Mutating a minibinder against SbcCD subunit D from Roseburia inulinivorans

The target is a nuclease SbcCD subunit D C-terminal domain-containing protein from Roseburia inulinivorans, possibly a single domain of it. The site consists largely of beta strands, bordered by loops and a helix.

Target sequence: MKPSYVRNLNDSDITTYDEAVRLVIERENIDTAKRNIIVSHQFYTAAGREPETSDSEIRMVGGIENVDTAVLEPFDYAALGHIHRKQKIGRVQNRYCGTPLQYSVSEAGDEKTVTMVELLEKGSEPHITELPLTPMRRVRKMIGHLDGILNAAAEDNCHDYVSITLTDEVEAYQPKEKLEQVYDHILEIKNRQ

Starting minibinder, 63 residues: SKLRLLVLFSEVDLGNFSVDGDTVVPDNDDDSLRLIIISEDGDFSVDIRKDDDDILIITITDS

Folding the sequences together gives this model.
């Protein structure tokens, strides 16, 4: 399968992602007196070193997708996607920011972050800060007696999406109405049988 | 001038983010580029050139 830029160029002699990306960048004639940022969804290698991958990434056979990081040298920062784990590749300016959520078991234990980049004057190394992701609303499962689940509601958790399993031996009076008074986003209410 | 970029890539748009201290959380809801550029000490403009959905080149001009 040819890279998308090769398809857009129509009948080019270009057969690799490296050749295609290099030509795209050369065609843009970027003004290196200014600060330039590239955003690219490619599989980059630095002097033959591949990035760390997870089980969720799909690879092409034979390495045709590999792009040498040398094409990124004119840029003050390269914001890279395609690889799910945050990491630099080669130099500090070339960085995979990582995905916001874990997609596979091989990503277990990975810290998911937003990358904050401070670009300084031309020629200075950027400063990189990883900011942890905290979801605004969580999805939670709660299992227990109705009274316990009602008493667990607080301002910092009552807006979460909740799946509730009630374990009471005798069904309480109007459990759904009571739960809806304290939890905003009830996905389901079940009784353990 | 000093610029702050907030960079998030996702193959899947799976949630919201929060503002925490001096951090700005992206508000994009698709699974493509999420890049927010903030200047703390000056005006700037950007020229954006896109070559398909795989490559985007951003040139910053300080005012």

In the starting model, binder strand 1 pairs with the target backbone at T115, V117 and L119, while strand 6 pairs with it at R35, I37 and V39. All structures and outcomes here come from computation, and none has been measured. Each round mutates the incumbent, the best design up to that point.

D62G alters the end of binder strand 6, where the aspartate forms a salt bridge with target R35. How does the variant stack up against the incumbent on predicted binding? Roughly level, so it is not kept. Glycine makes no lasting contact, and binder S1 also loses a hydrogen bond to target R35. A salt bridge so near the chain's end may contribute little.

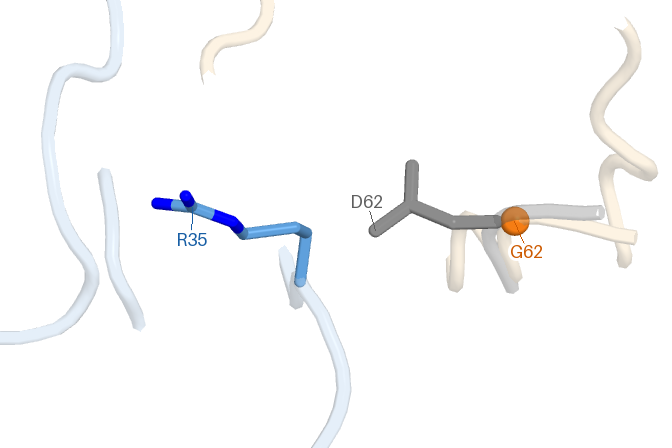
D62G beside target R35, with the old side chain in gray, the new residue in orange and the target in blue. Dashes in these pictures mark polar contacts in a single prediction; a bond that most other predictions lack is treated as absent in the text.

V7D puts a charge in strand 1, where valine rests against target C97 and pairs with the backbone of T115. Does the binder now bind more or less avidly? Apparently neither; modelled binding looks unchanged, and valine stays. Aspartate keeps the pairing, lies against target Y77, A79, C97 and T115, and hydrogen-bonds to Y77. That bond may offset the cost of tucking away a charge.

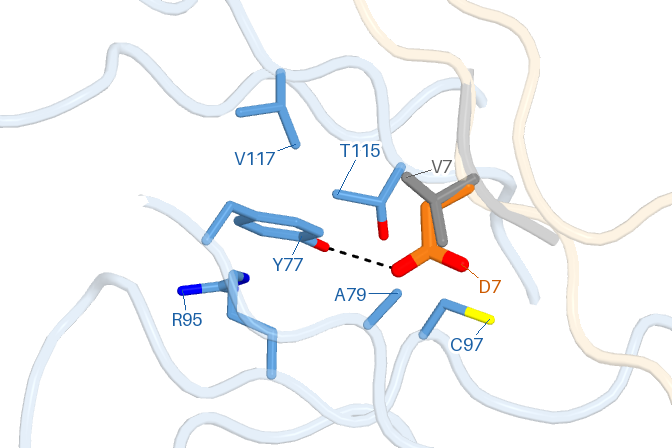
V7D among target Y77, A79, C97 and T115.

V12I enlarges a binder loop residue that has no consistent target contact. Is binding lost? No, it is predicted to be preserved, and the incumbent stands. Isoleucine only grazes target H41, so its extra carbon probably buries too little surface to matter.

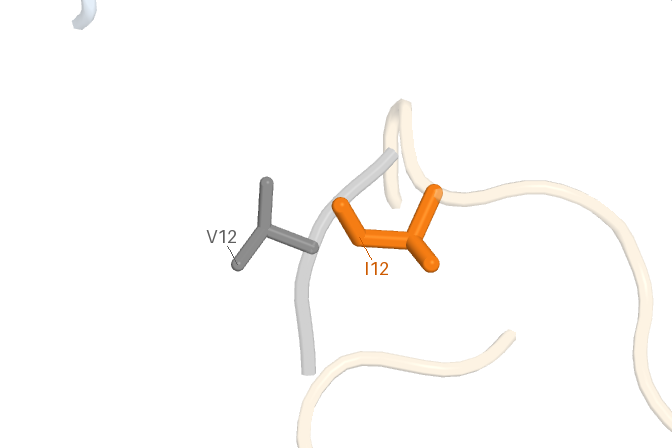
V12I, with the old binder laid onto the new pose and no target residue close enough to draw.

L3I/E11S/N16F changes strand 1 and two loop positions. Binder L3 lies against target R35 and pairs with the backbone of L119, binder E11 touches target H84, and binder N16 has no steady partner. Might this variant be expected to bind more poorly? No; binding should be similar, and the set is not adopted. Isoleucine keeps the pairing but leaves target R35, serine just brushes target P100 and Y103, and phenylalanine finds no partner. The lost contacts may be minor here, or balanced by a new one between binder L35 and target V39.

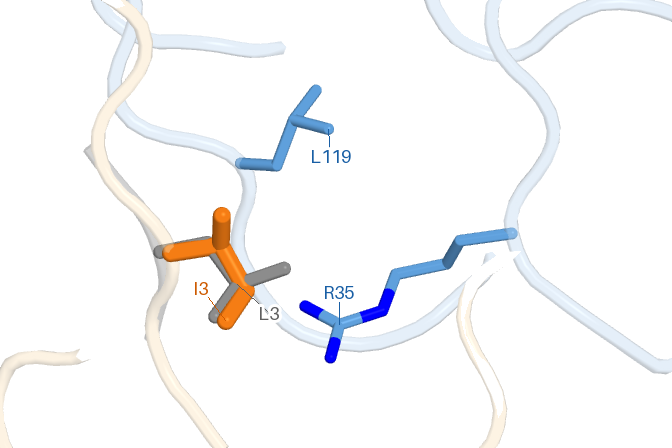
L3I beside target R35 and L119.

P26S replaces a strand 3 proline that makes no regular contact with the target. What verdict would you give it? Neutral; computed binding is flat, and proline remains. Serine does not engage the target either, which likely explains the indifference.

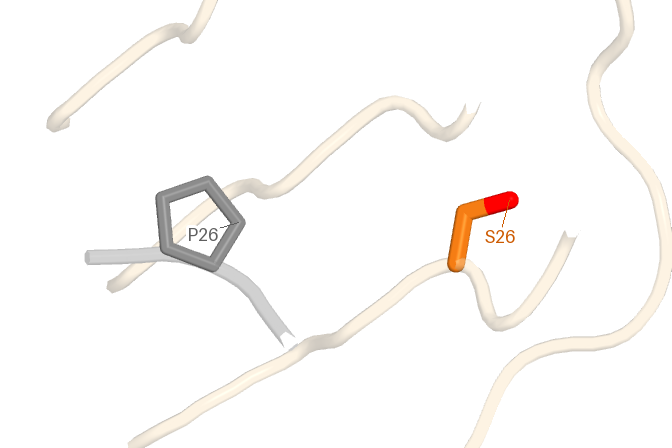
P26S, with the old binder overlaid on the new pose and no target residue in range.

In V7T/D52Y/T61Y, the strand 1 valine starts against target C97, the strand 5 aspartate hydrogen-bonds to target S4, and the strand 6 threonine hydrogen-bonds to target K34. Would you rate the set as helpful, harmful or neutral? Neutral, by prediction, so it is dropped. Binder Y52 spreads over target M1, V6, L9 and V24 and hydrogen-bonds to N10. Binder T7 adds a hydrogen bond to the target T115 backbone, while binder Y61 merely leans on K34. Gains and losses may cancel, since binder I55 also leaves target Y5 and V24.

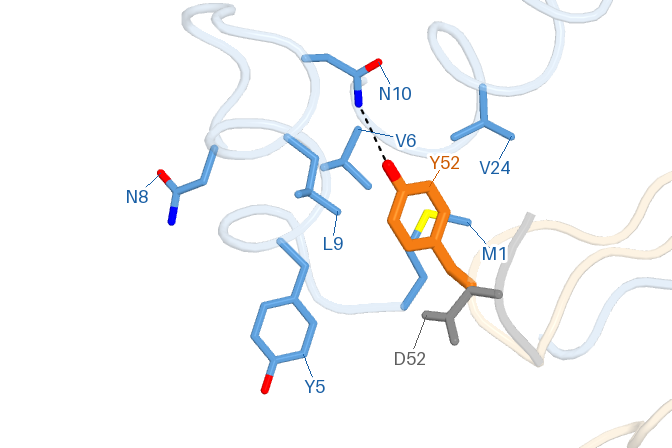
D52Y among target M1, V6, L9, N10 and V24.

E11D/L33A/D54R affects a loop glutamate touching target H84, a strand 4 leucine touching target V39, and a loop aspartate that meets target Y5 and the H41 backbone. Where does the variant stand against the incumbent? About even in predicted binding, and it goes no further. Binder D11 hydrogen-bonds to target H84 and reaches T99, while alanine loses V39. Arginine lies against target M1 and H41 and retains the backbone bond, which may be why the charge reversal is tolerated.

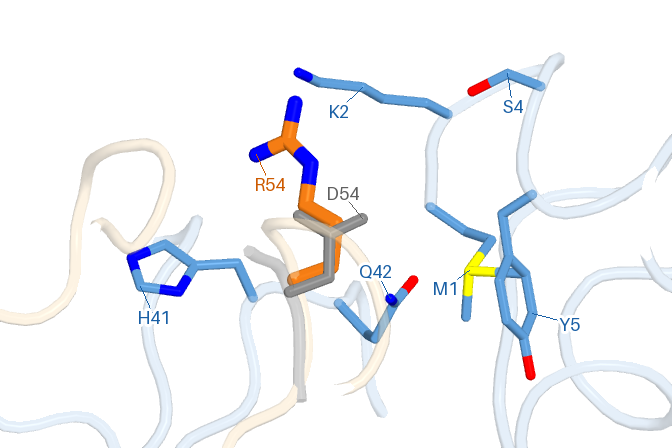
D54R near target M1, Y5, H41 and Q42.

T23S removes a methyl group from a strand 3 residue with no stable target contact. Is the binder more avid or less? Neither, the model suggests, so threonine stays. Serine is likewise unengaged, and the methyl group presumably contributes little.

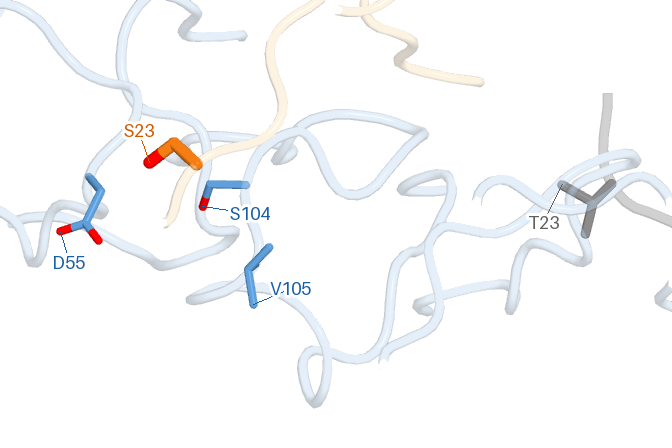
T23S near target D55, S104 and V105, with the old binder overlaid on the new pose.

F9G/N16L/I58L removes a strand 1 ring nestled among target V39, H41, L80, G81 and C97. Binder N16 is a loop residue without a partner, and binder I58 in strand 6 pairs with the target I37 backbone. Is binding lost? No, computed binding holds, though the incumbent is retained. The pose shifts, glycine only skims target C97, G98 and P100, binder L16 stays free, and binder L58 keeps the pairing. The contacts do not explain why losing so much packing is tolerated.

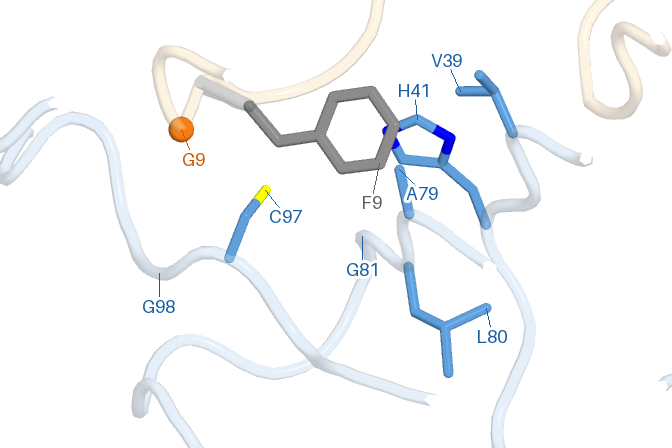
F9G among target V39, H41, L80, G81 and C97.

L5F enlarges a strand 1 leucine that sits against target I37, V117 and L119. Should poorer binding be expected? No; it should be similar, and leucine stays. Phenylalanine keeps those neighbours and adds target Y77, while binder L3 trades packing against target R35 for L119. This hydrophobic patch seems to accept either side chain.

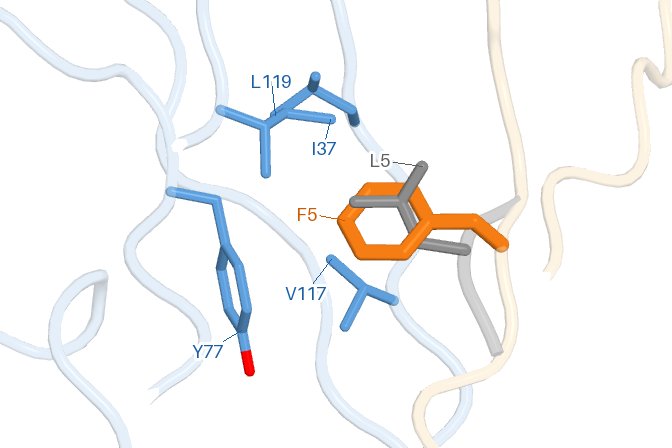
L5F among target I37, Y77, V117 and L119.

V7I/L8G/D51L changes two strand 1 residues, which touch target C97 and P100 respectively, and a strand 5 aspartate lying against target V24. What is your verdict? Favourable; predicted binding goes up, and this becomes the incumbent. Isoleucine meets target Y77, glycine grazes V114, and leucine covers V24 and E28 on the target helix. Binder D22 also gains a salt bridge with target K141. Leucine plausibly suits the nonpolar V24 better than a carboxylate does, but no single mutation can be credited.

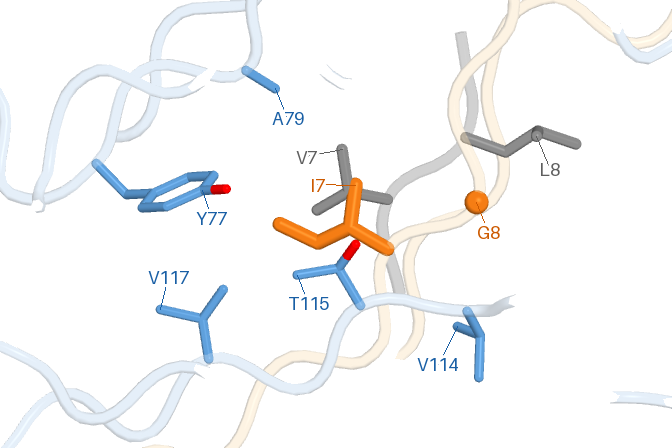
V7I/L8G near target Y77, A79, V114 and T115, with the old binder overlaid on the new pose.

S1K/R49K/I60M involves the binder's first residue, whose backbone bonds to target R35, and a strand 5 arginine that holds target E28 by a salt bridge and a bond to its backbone. The strand 6 isoleucine pairs with target R35 and touches I37. Does the set help, hurt or do neither? It hurts predicted binding and is discarded. Binder K1 keeps its backbone bond and M60 adds packing against target R35. Binder K49 retains the salt bridge but not the bond to the target backbone, and the bridge from binder D22 to target K141 disappears. These polar losses may be responsible, though the mutations are not separated.

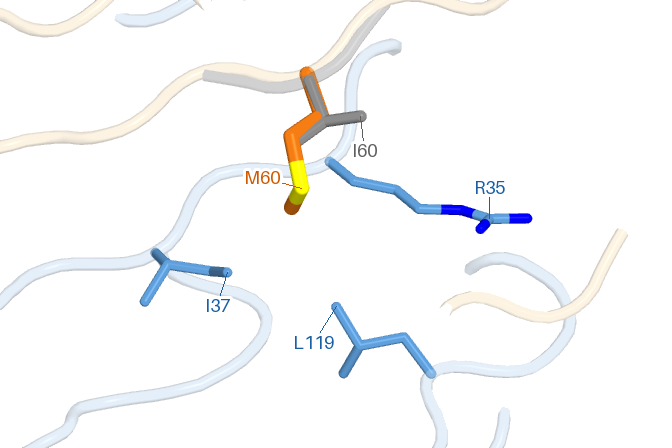
I60M beside target R35, I37 and L119.

L6F places a ring in strand 1, where leucine contacts target M116 and L187. How does the variant stack up against the incumbent? Ahead of it in modelled binding, so the mutation is carried forward. Phenylalanine keeps both neighbours and extends to target L131 and V139, probably filling this hydrophobic patch more completely. Binder I37 and I38 also gain contact with target K141.

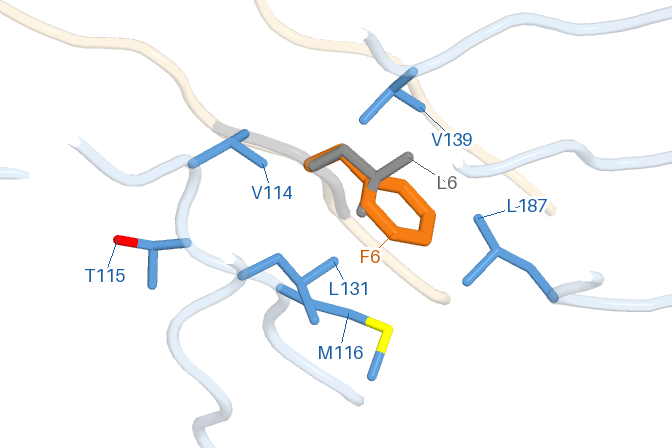
L6F among target M116, L131, V139 and L187.

E11L/T23S/S32D replaces a loop glutamate that now lies against target H82 and H84 and hydrogen-bonds to the H82 backbone. Binder T23 in strand 3 and S32 in a loop have no steady partners. Does the variant bind more or less avidly? Less avidly, the prediction suggests, and it is set aside. The pose shifts, with leucine against target P100, serine against S104 and aspartate just reaching H41. Losing the glutamate's hydrogen bond is one possible cause, but this round alone cannot assign blame.

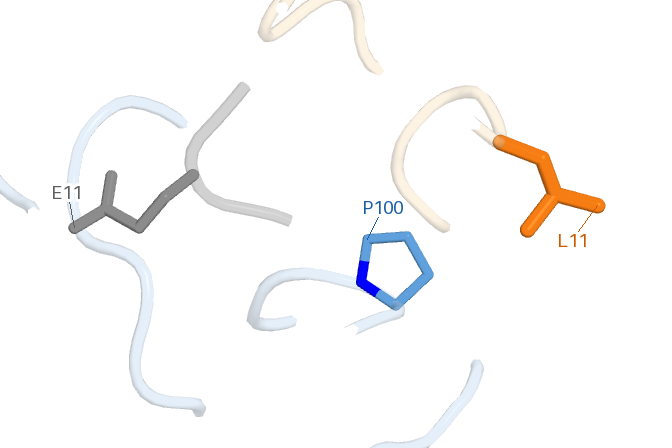
E11L beside target P100, with the old binder overlaid on the new pose.

L3V shortens a strand 1 leucine resting against target R35 and L119. Is binding lost? Yes, computed binding declines, so leucine stays. Valine keeps the backbone pairing and the R35 contact but no longer packs against target L119, and some contacts with target K141 fall away. Its shorter reach may matter, although isoleucine is tolerated here in an earlier combination.

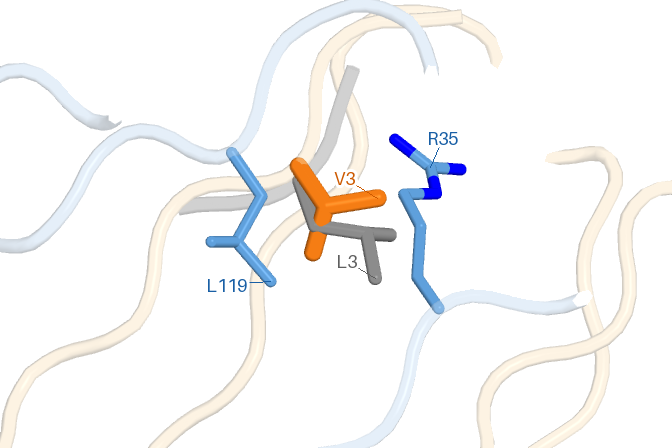
L3V beside target R35 and L119.

E11L now comes alone, replacing the loop glutamate that engages target H82 and H84. Might this variant bind more poorly? Yes, poorer binding is expected, and the incumbent stands. Leucine finds no lasting contact, and binder D22, I37 and I38 lose contacts with target K141. Since serine and aspartate are tolerated in earlier combinations, this histidine-rich spot seems to prefer a polar residue without strictly requiring glutamate.

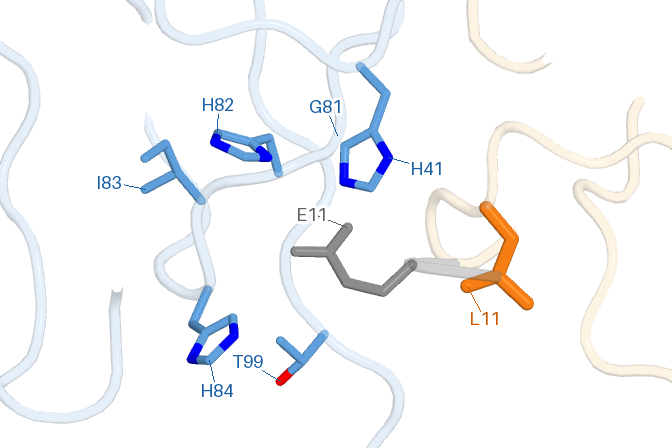
E11L near target H41, H82, H84 and T99.

L3V/E11L/I38E alters the leucine against target R35 and L119, the glutamate at target H82 and H84, and a strand 4 isoleucine touching target K141 and E188. What verdict does it earn? Unfavourable; predicted binding goes down, and nothing is kept. Valine retains both neighbours this time, so lost L119 packing cannot be the whole story at that position. Leucine settles against target V39, H41, L80 and G81, while binder F9 loses H41 and L80. Binder E38 forms salt bridges with target K141 and K190 but sits near the like-charged E188. The bridges apparently cannot rescue two mutations that each do harm alone.

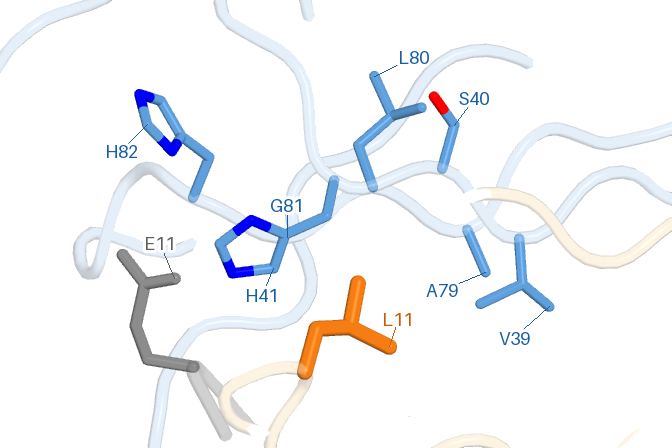
E11L among target V39, H41, L80 and G81.

S10D adds a charge at a binder loop serine that lightly brushes target H41 and P100. Would you say it helps, hurts or is neutral? It hurts modelled binding and is rejected. Aspartate presses against target P100, binder E11 loses its bond to the target H82 backbone, and binder I37 and I38 lose their hold on target K141. A carboxylate beside a nonpolar proline may unsettle the loop.

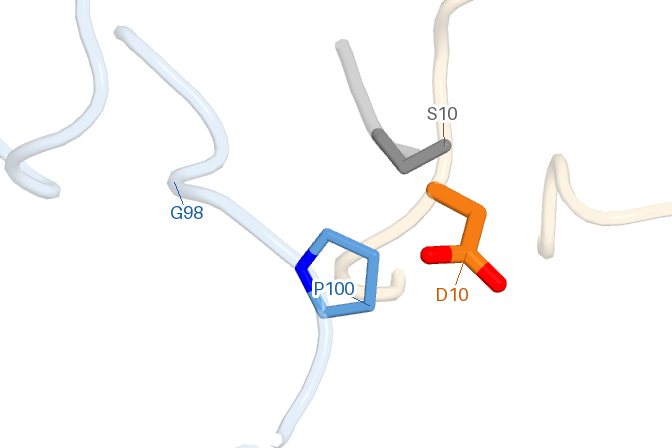
S10D beside target G98 and P100.

The best design overall carries L6F/V7I/L8G/D51L and is predicted to bind far better than the starting minibinder.

Final sequence: SKLRLFIGFSEVDLGNFSVDGDTVVPDNDDDSLRLIIISEDGDFSVDIRKLDDDILIITITDS

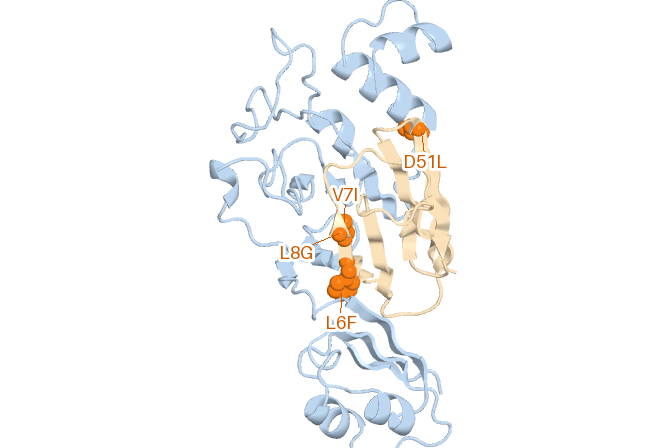
The final complex, with the target in pale blue, the binder in pale orange and the side chains that differ from the start as orange spheres.

The predictions favour a binder that pairs strands 1 and 6 with the target backbone and supports that pairing with hydrophobic side chains. The clearest preference is for phenylalanine at binder position 6, against target M116, L131, V139 and L187. Leucine suits position 3, and either leucine or phenylalanine suits position 5. Binder I7, G8 and L51 are favoured as a set, with I7 against target Y77 and L51 on the helix at V24. Binder F9 packs extensively, yet its removal is tolerated in one combination.

Around this core, the favoured design keeps a polar residue at binder position 11 facing target H82 and H84, arginine at position 49 facing target E28, and contacts from binder D22, I37 and I38 to target K141, some of which vanish in most of the poorer variants. The predictions argue against valine at position 3, aspartate at 10, leucine at 11 and the combination S1K/R49K/I60M, and they show no gain from the lone mutations at the largely unengaged positions 12, 23 and 26.